The target is a four helix bundle protein from Janthinobacterium sp. TND4EL3.

Target sequence: MNHSEHMLTCVAEECSEVAQISLRLAQAANKALRFGLHDGYPDTERTNRNDLVREFNDLVGALEGLQECGVELPGLFDRTAIDAKKAKILKWMEHAESLGTLLR

Starting binder: DDDDDDDDERETMISNMGLFISLLVDIMREHGLDDDPELIEILKEPFVRVLVENFGMSEDEAREIVESLFRQAFEEAEEDD

The two are predicted to dock like this:
Amino acid sequence: MNHSEHMLTCVAEECSEVAQISLRLAQAANKALRFGLHDGYPDTERTNRNDLVREFNDLVGALEGLQECGVELPGLFDRTAIDAKKAKILKWMEHAESLGTLLR
Amino acid sequence: DDDDDDDDERETMISNMGLFISLLVDIMREHGLDDDPELIEILKEPFVRVLVENFGMSEDEAREIVESLFRQAFEEAEEDD
Repeated sequence: MNHSEHMLTCVAEECSEVAQISLRLAQAANKALRFGLHDGYPDTERTNRNDLVREFNDLVGALEGLQECGVELPGLFDRTAIDAKKAKILKWMEHAESLGTLLR
Repeated sequence: DDDDDDDDERETMISNMGLFISLLVDIMREHGLDDDPELIEILKEPFVRVLVENFGMSEDEAREIVESLFRQAFEEAEEDD
């Protein structure tokens, strides 16, 4: 197996990992929506919030694995895009407060 | 009782796989390796494994789905013009 063929097998493995982790992340988000971030497993430190963070870290690890296989991911962790999203969320929260109450 | 409801998780996984298989096919074409059927069969295996492990599909069913996704990705890559 030559270098390009080996690289492609690595890419296929990492792509399948990203697909699987994306599903697990969505499942963790659904549990957090239904039961709250602090809900979790009795008598453990495991919470839905901890699960969300763990699955996100797993996703980042698989994406970095793709980069190590030679797949370019331009814009990954772009600060400008991240800041734009945060600003949009803040505007939505301010709008919701103005509709619900002027008092805090 | 029988229903036609799709498993939303299964449909989401298959749709996500399609995106990544399209990426993989693009890379195969960049390297001139998109016409090697033995290589293509090797590259399908991780995706087949995910479907079997997460949804309990038979290997034959999972392979048919993955083959369909590869075929769609190759067709889409050719339709770019």

All structures and effects described here come from computer predictions, not from measurements.

## Mutant 1

The binder's Leu24→Arg scores far below the starting design, which remains the baseline. Leu24, on the first helix, packs against the target's Val11 and Ala12, while the mutant cannot be placed with confidence. This small nonpolar patch probably offers nothing to compensate for burying a charge.

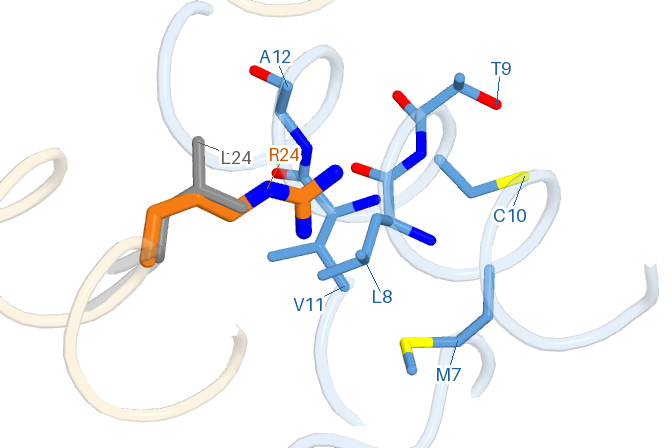
Leu24→Arg overlaid on the earlier pose near target Val11 and Ala12, with the old side chain gray, the new one orange and target residues blue. Only one of the repeated predictions is pictured each time, with dashes for its possible hydrogen bonds; the text counts only contacts that most of the models share.

## Mutant 2

With Leu43→Ala and Asn54→Pro, both on the binder's second helix, predicted affinity falls and the pose becomes uncertain. Leu43 covers the target's Leu8, Thr9 and Ala12, whereas Asn54 only grazes its Gln20. Alanine removes hydrophobic bulk and proline tends to disrupt helices, so either could be responsible.

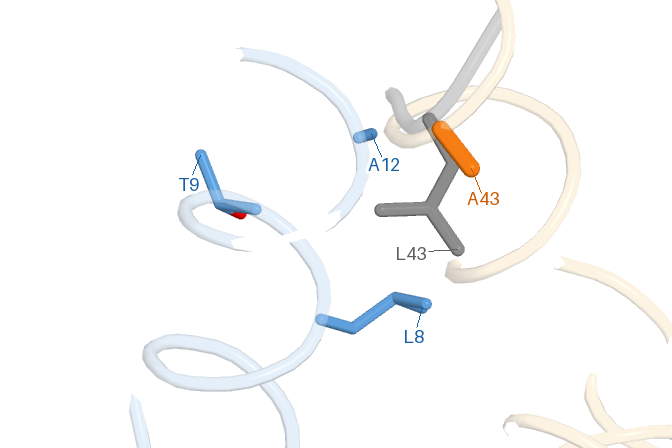
Leu43→Ala with target Leu8, Thr9 and Ala12.

## Mutant 3

Val50→Ala with Asp80→Asn is predicted to improve binding, and both changes enter the baseline. On the second helix, Val50 touches the target's Ser16 and Gln20, while alanine reaches only Gln20. Elsewhere, the binder's Asn16 now packs against target Ala19, its Pro46 backbone hydrogen-bonds to target Ser16, and its Asn54 hydrogen-bonds to target Gln20.

A smaller side chain may let the helix settle closer. Position 80, on the third helix, makes no lasting contact in either form, but its contribution is not tested separately.

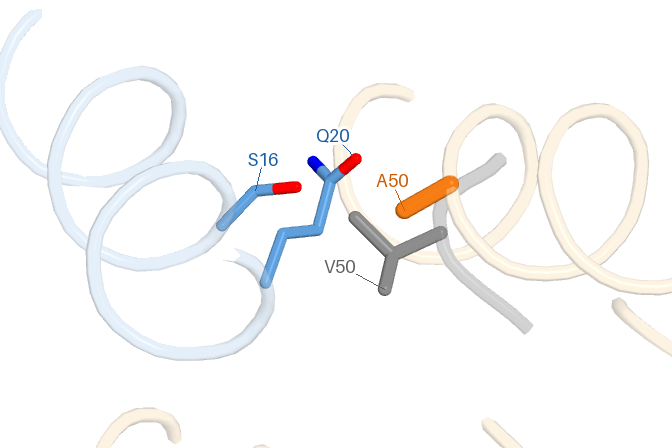
Val50→Ala with target Ser16 and Gln20.

## Mutant 4

Predicted affinity drops sharply with the binder's Ala50→Tyr. Alanine sits against the target's Gln20, and tyrosine leaves no reliable pose. A large ring probably does not fit where the helices approach so closely, and Ala50 stays.

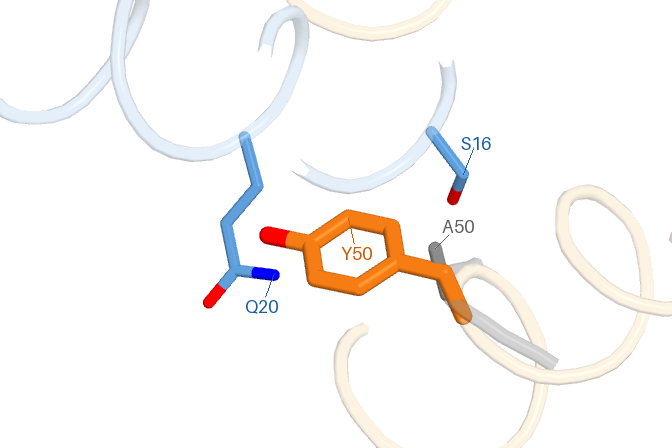
Ala50→Tyr with target Ser16 and Gln20.

## Mutant 5

Glu9→Asp, Asn16→Arg and Leu24→Tyr, all on the binder's first helix, together score far below the baseline. No dependable pose remains. In the baseline, Glu9 touches target Leu23 and hydrogen-bonds to target Gln27, Asn16 rests on target Ala19, and Leu24 covers target Val11 and Ala12. Crowding by arginine or tyrosine is plausible, but the three effects cannot be separated.

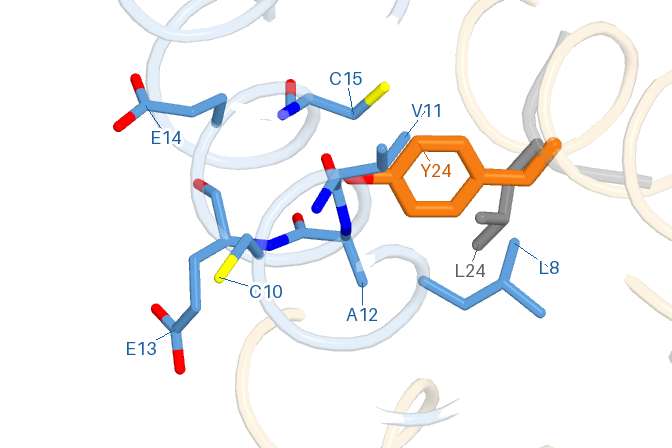
Leu24→Tyr overlaid on the earlier pose, with target residues including Leu8, Val11, Ala12 and Cys15.

## Mutant 6

Predicted affinity rises with Met13→Leu, Leu23→Phe and Ile27→Leu, and this first-helix trio joins the baseline. The binder's Leu13 keeps methionine's contacts with target Ala19 and Gln20 but loses target Leu23. At binder position 23, leucine only brushes the target's Cys15, while phenylalanine packs against it and against Val71 in a target loop. Binder position 27 keeps target Leu8 and trades target Met7 and Val71 for Val11.

All three side chains remain hydrophobic, so the gain probably reflects a better fit in shape, though no single change can be credited.

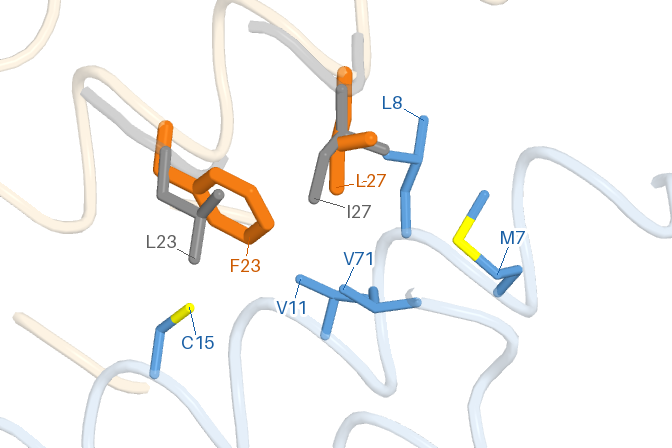
Ile27→Leu and Leu23→Phe with target Met7, Leu8, Val11, Cys15 and Val71.

## Mutant 7

The binder's Glu9→Ile and Asn54→His together are predicted to impair binding, so neither is kept. Isoleucine still touches the target's Leu23 but cannot make glutamate's hydrogen bond to target Gln27. Histidine preserves the hydrogen bond to target Gln20 and adds packing there. The lost polar contact is a likely cause, although histidine may also carry a cost.

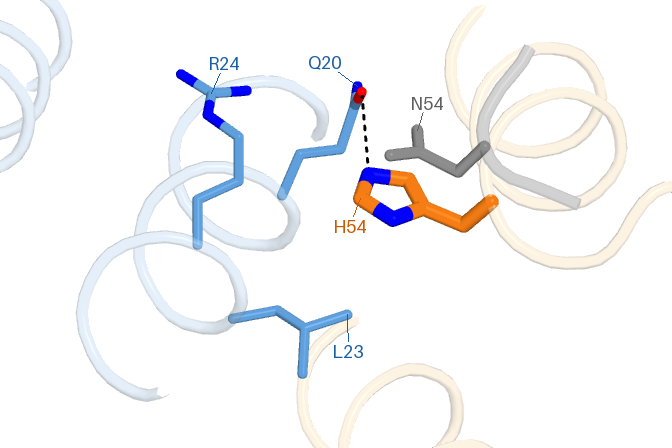
Asn54→His with target Gln20, Leu23 and Arg24.

## Mutant 8

Leu13→Phe, Phe20→Met and Glu45→Gln leave predicted affinity about level, and the baseline stands. The binder's Phe13 adds target Leu23 to its contacts with Ala19 and Gln20. Met20, also on the first helix, keeps the target's Cys15 and Val18 but gives up Ala19. Binder position 45 has no stable contact before or after. The changes may each be neutral, or they may cancel.

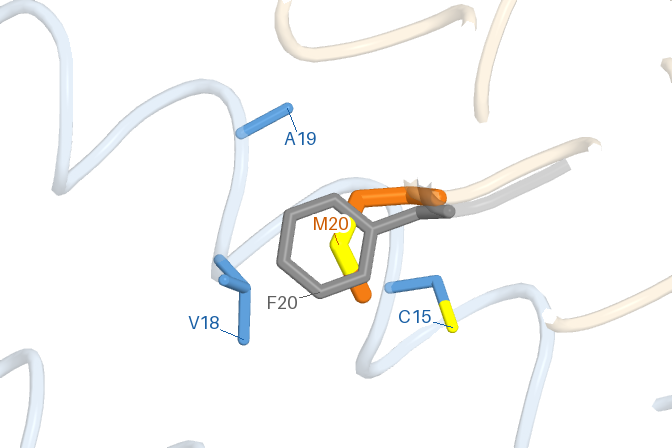
Phe20→Met with target Cys15, Val18 and Ala19.

## Mutant 9

With Phe47→Leu on the binder's second helix, predicted affinity is much lower. The ring spans the target's Ala12, Cys15 and Ser16, while leucine reaches only Ser16. These short side chains seem to leave a space that needs a broad hydrophobic group to fill it, so Phe47 is retained.

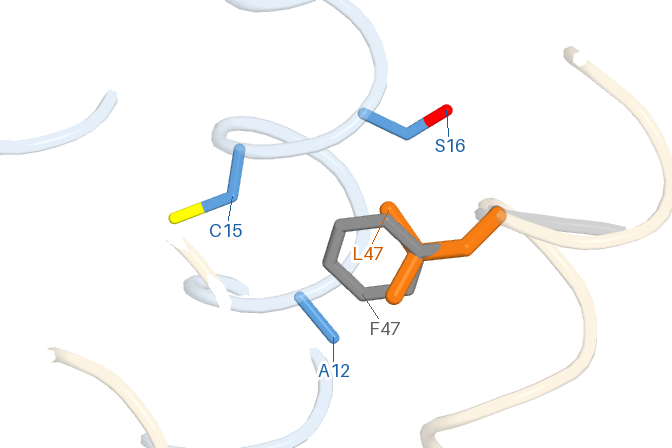
Phe47→Leu with target Ala12, Cys15 and Ser16.

## Mutant 10

On its own, the binder's Phe20→Met scores above the baseline and is carried forward. Methionine again packs against the target's Cys15 and Val18 and gives up Ala19. The contacts alone do not explain the gain, though a flexible chain may fit more easily than a rigid ring. The result suggests that the other two changes in mutant 8 together offset this benefit.

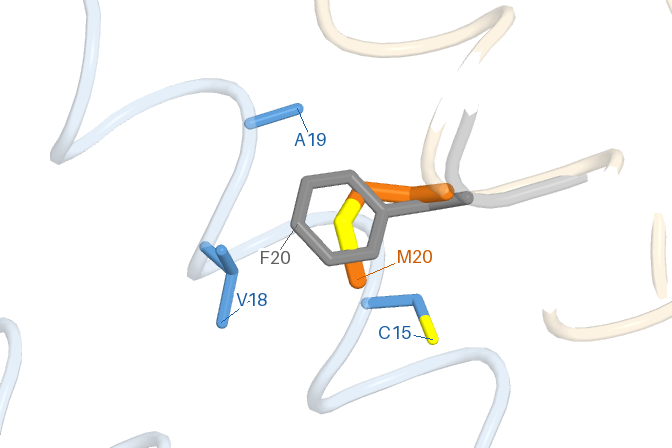
Phe20→Met with target Cys15, Val18 and Ala19.

## Mutant 11

The binder's Phe23→Ile and Phe47→Arg are predicted to impair binding severely, and no pose is well defined. The baseline has both rings against the target's Cys15, with Phe23 also reaching target Val71 and Phe47 covering target Ala12 and Ser16. A charge in this largely nonpolar site is a likely problem, but isoleucine's share is unknown.

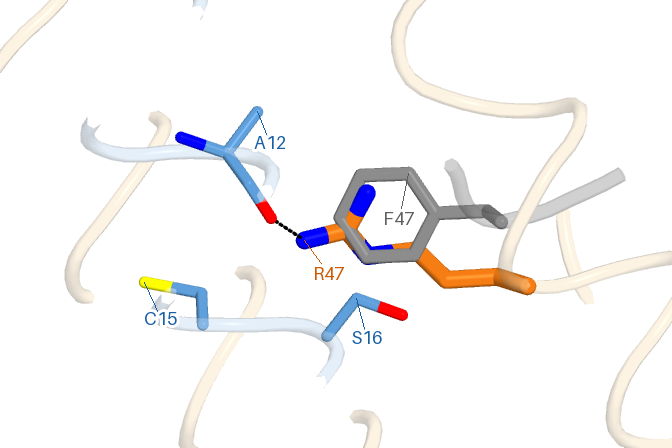
Phe47→Arg with target Ala12, Cys15 and Ser16.

## Mutant 12

Predicted affinity falls steeply with the binder's Leu13→Val and Met20→Gln. Glutamine keeps methionine's contacts with target Cys15 and Val18, though it is more polar. Valine loses target Ala19 and Gln20 and touches target Leu23 instead. The binder's Phe55 replaces its Thr12 against that leucine, and its Asn16 loses a hydrogen bond to the backbone of target Ala19. This end of the interface appears to rearrange.

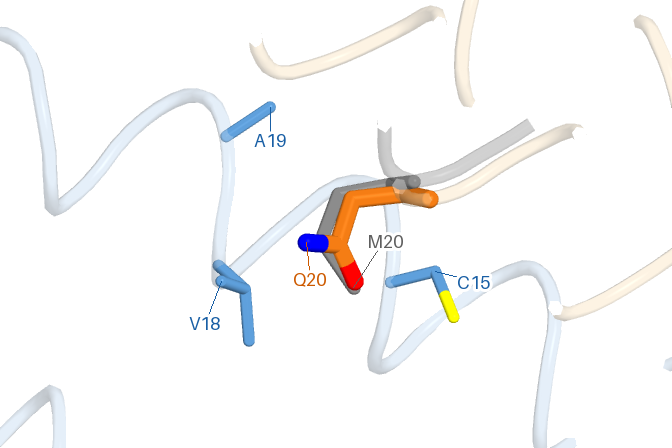
Binder Met20→Gln with target Cys15, Val18 and Ala19.

## Mutant 13

Leu13→Val alone also scores far below the baseline. The binder's valine again touches target Leu23 in place of Ala19 and Gln20, with the same shifts at binder Thr12, Asn16 and Phe55. This change is therefore enough to account for mutant 12, leaving glutamine's effect unresolved. Valine is shorter than leucine and branches next to the backbone, so it probably lacks the reach this site needs.

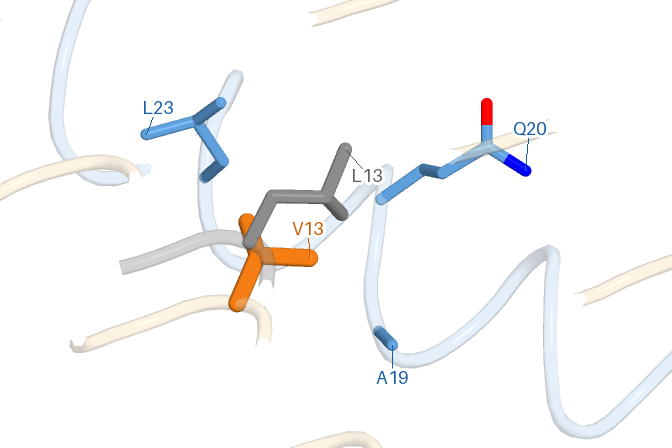
Leu13→Val with target Ala19, Gln20 and Leu23.

## Mutant 14

For the binder's Asn16→Lys with Phe47→Leu, predicted affinity is lower, and the pair is dropped. Lysine packs against target Ala19 and Ser22 but gives up the hydrogen bond to the Ala19 backbone. Leu47 again reaches only target Ser16, and the binder's Leu27 loses target Leu8. Since Phe47→Leu alone is costly on an earlier baseline, lysine's own effect is unclear.

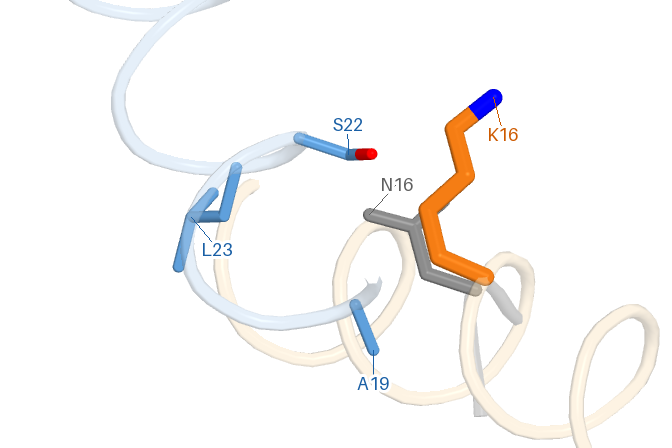
Asn16→Lys with target Ala19, Ser22 and Leu23.

## Mutant 15

Glu9→Asp, Thr12→Val and Phe23→Leu score on a par with the baseline and are not adopted. The binder's Asp9 and Val12 both preserve packing against target Leu23, and aspartate still hydrogen-bonds to target Gln27. Leucine at binder position 23 loses target Val71 and only skims target Cys15. These positions seem to tolerate conservative changes, at least in combination.

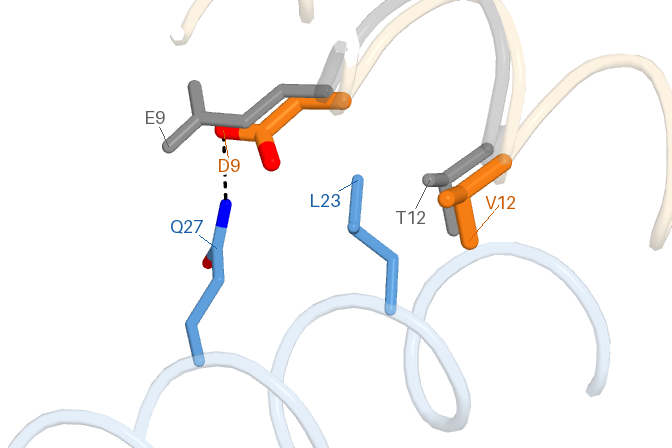
Glu9→Asp and Thr12→Val with target Leu23 and Gln27.

## Mutant 16

Leu43→Pro with Arg49→Glu, both on the binder's second helix, lowers predicted affinity greatly and gives no trustworthy pose. Leu43 packs against the target's Leu8, Thr9 and Ala12, and Arg49 forms a salt bridge with its Glu13. Proline may distort the helix, while glutamate would turn attraction into repulsion. Either could contribute.

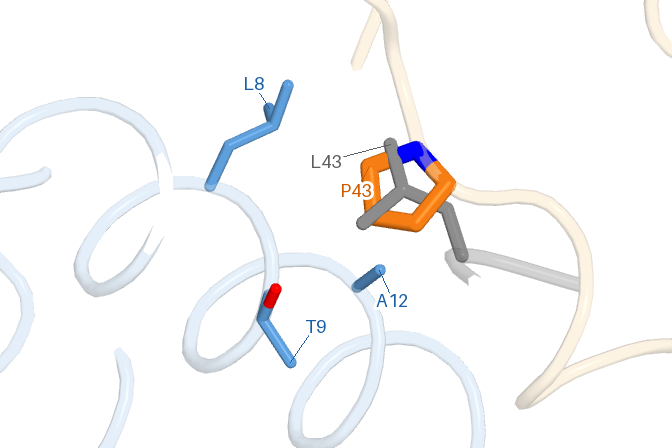
Leu43→Pro with target Leu8, Thr9 and Ala12.

## The resulting design

Mutant 10 is the best overall, with a confidently modelled interface and much higher predicted affinity than the start. It carries Met13→Leu, Phe20→Met, Leu23→Phe, Ile27→Leu, Val50→Ala and Asp80→Asn.

Final binder: DDDDDDDDERETLISNMGLMISFLVDLMREHGLDDDPELIEILKEPFVRALVENFGMSEDEAREIVESLFRQAFEEAEEND

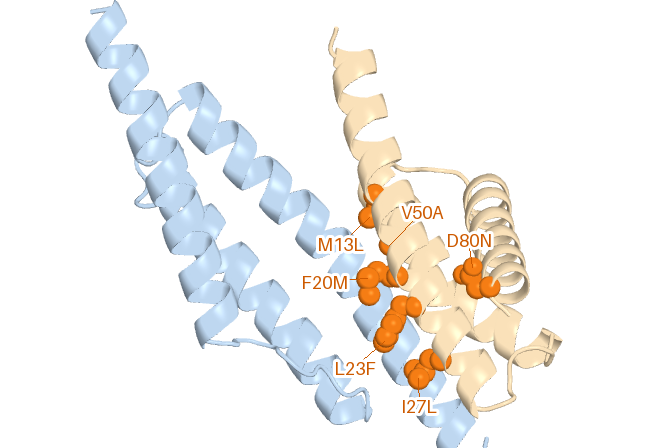
The whole final complex, with the target pale blue, the binder pale orange and side chains that differ from the start as orange spheres.

## What the target wants

The predictions favor two binder helices covering the target's largely nonpolar stripe of Leu8, Val11, Ala12, Cys15, Val18 and Ala19. Single changes give the clearest guidance for the binder: leucine's reach at 13, methionine over phenylalanine at 20, a nonpolar leucine at 24, a broad ring at 47 and a small residue at 50. Hydrophobic residues at 23, 27 and 43 complete the core, though they are tested only in combinations.

Around that core, the favored design makes polar contacts from binder Glu9 to target Gln27, Asn16 to the target's Ala19 backbone, Arg49 to target Glu13 and Asn54 to target Gln20. The binder's Pro46 backbone also hydrogen-bonds to target Ser16.

The predictions argue against a charge at binder position 24, smaller side chains at 13 or 47, and a bulky ring at 50. Combined changes also suggest avoiding a charge at 47, new prolines in the second helix, and an acidic residue facing the target's Glu13.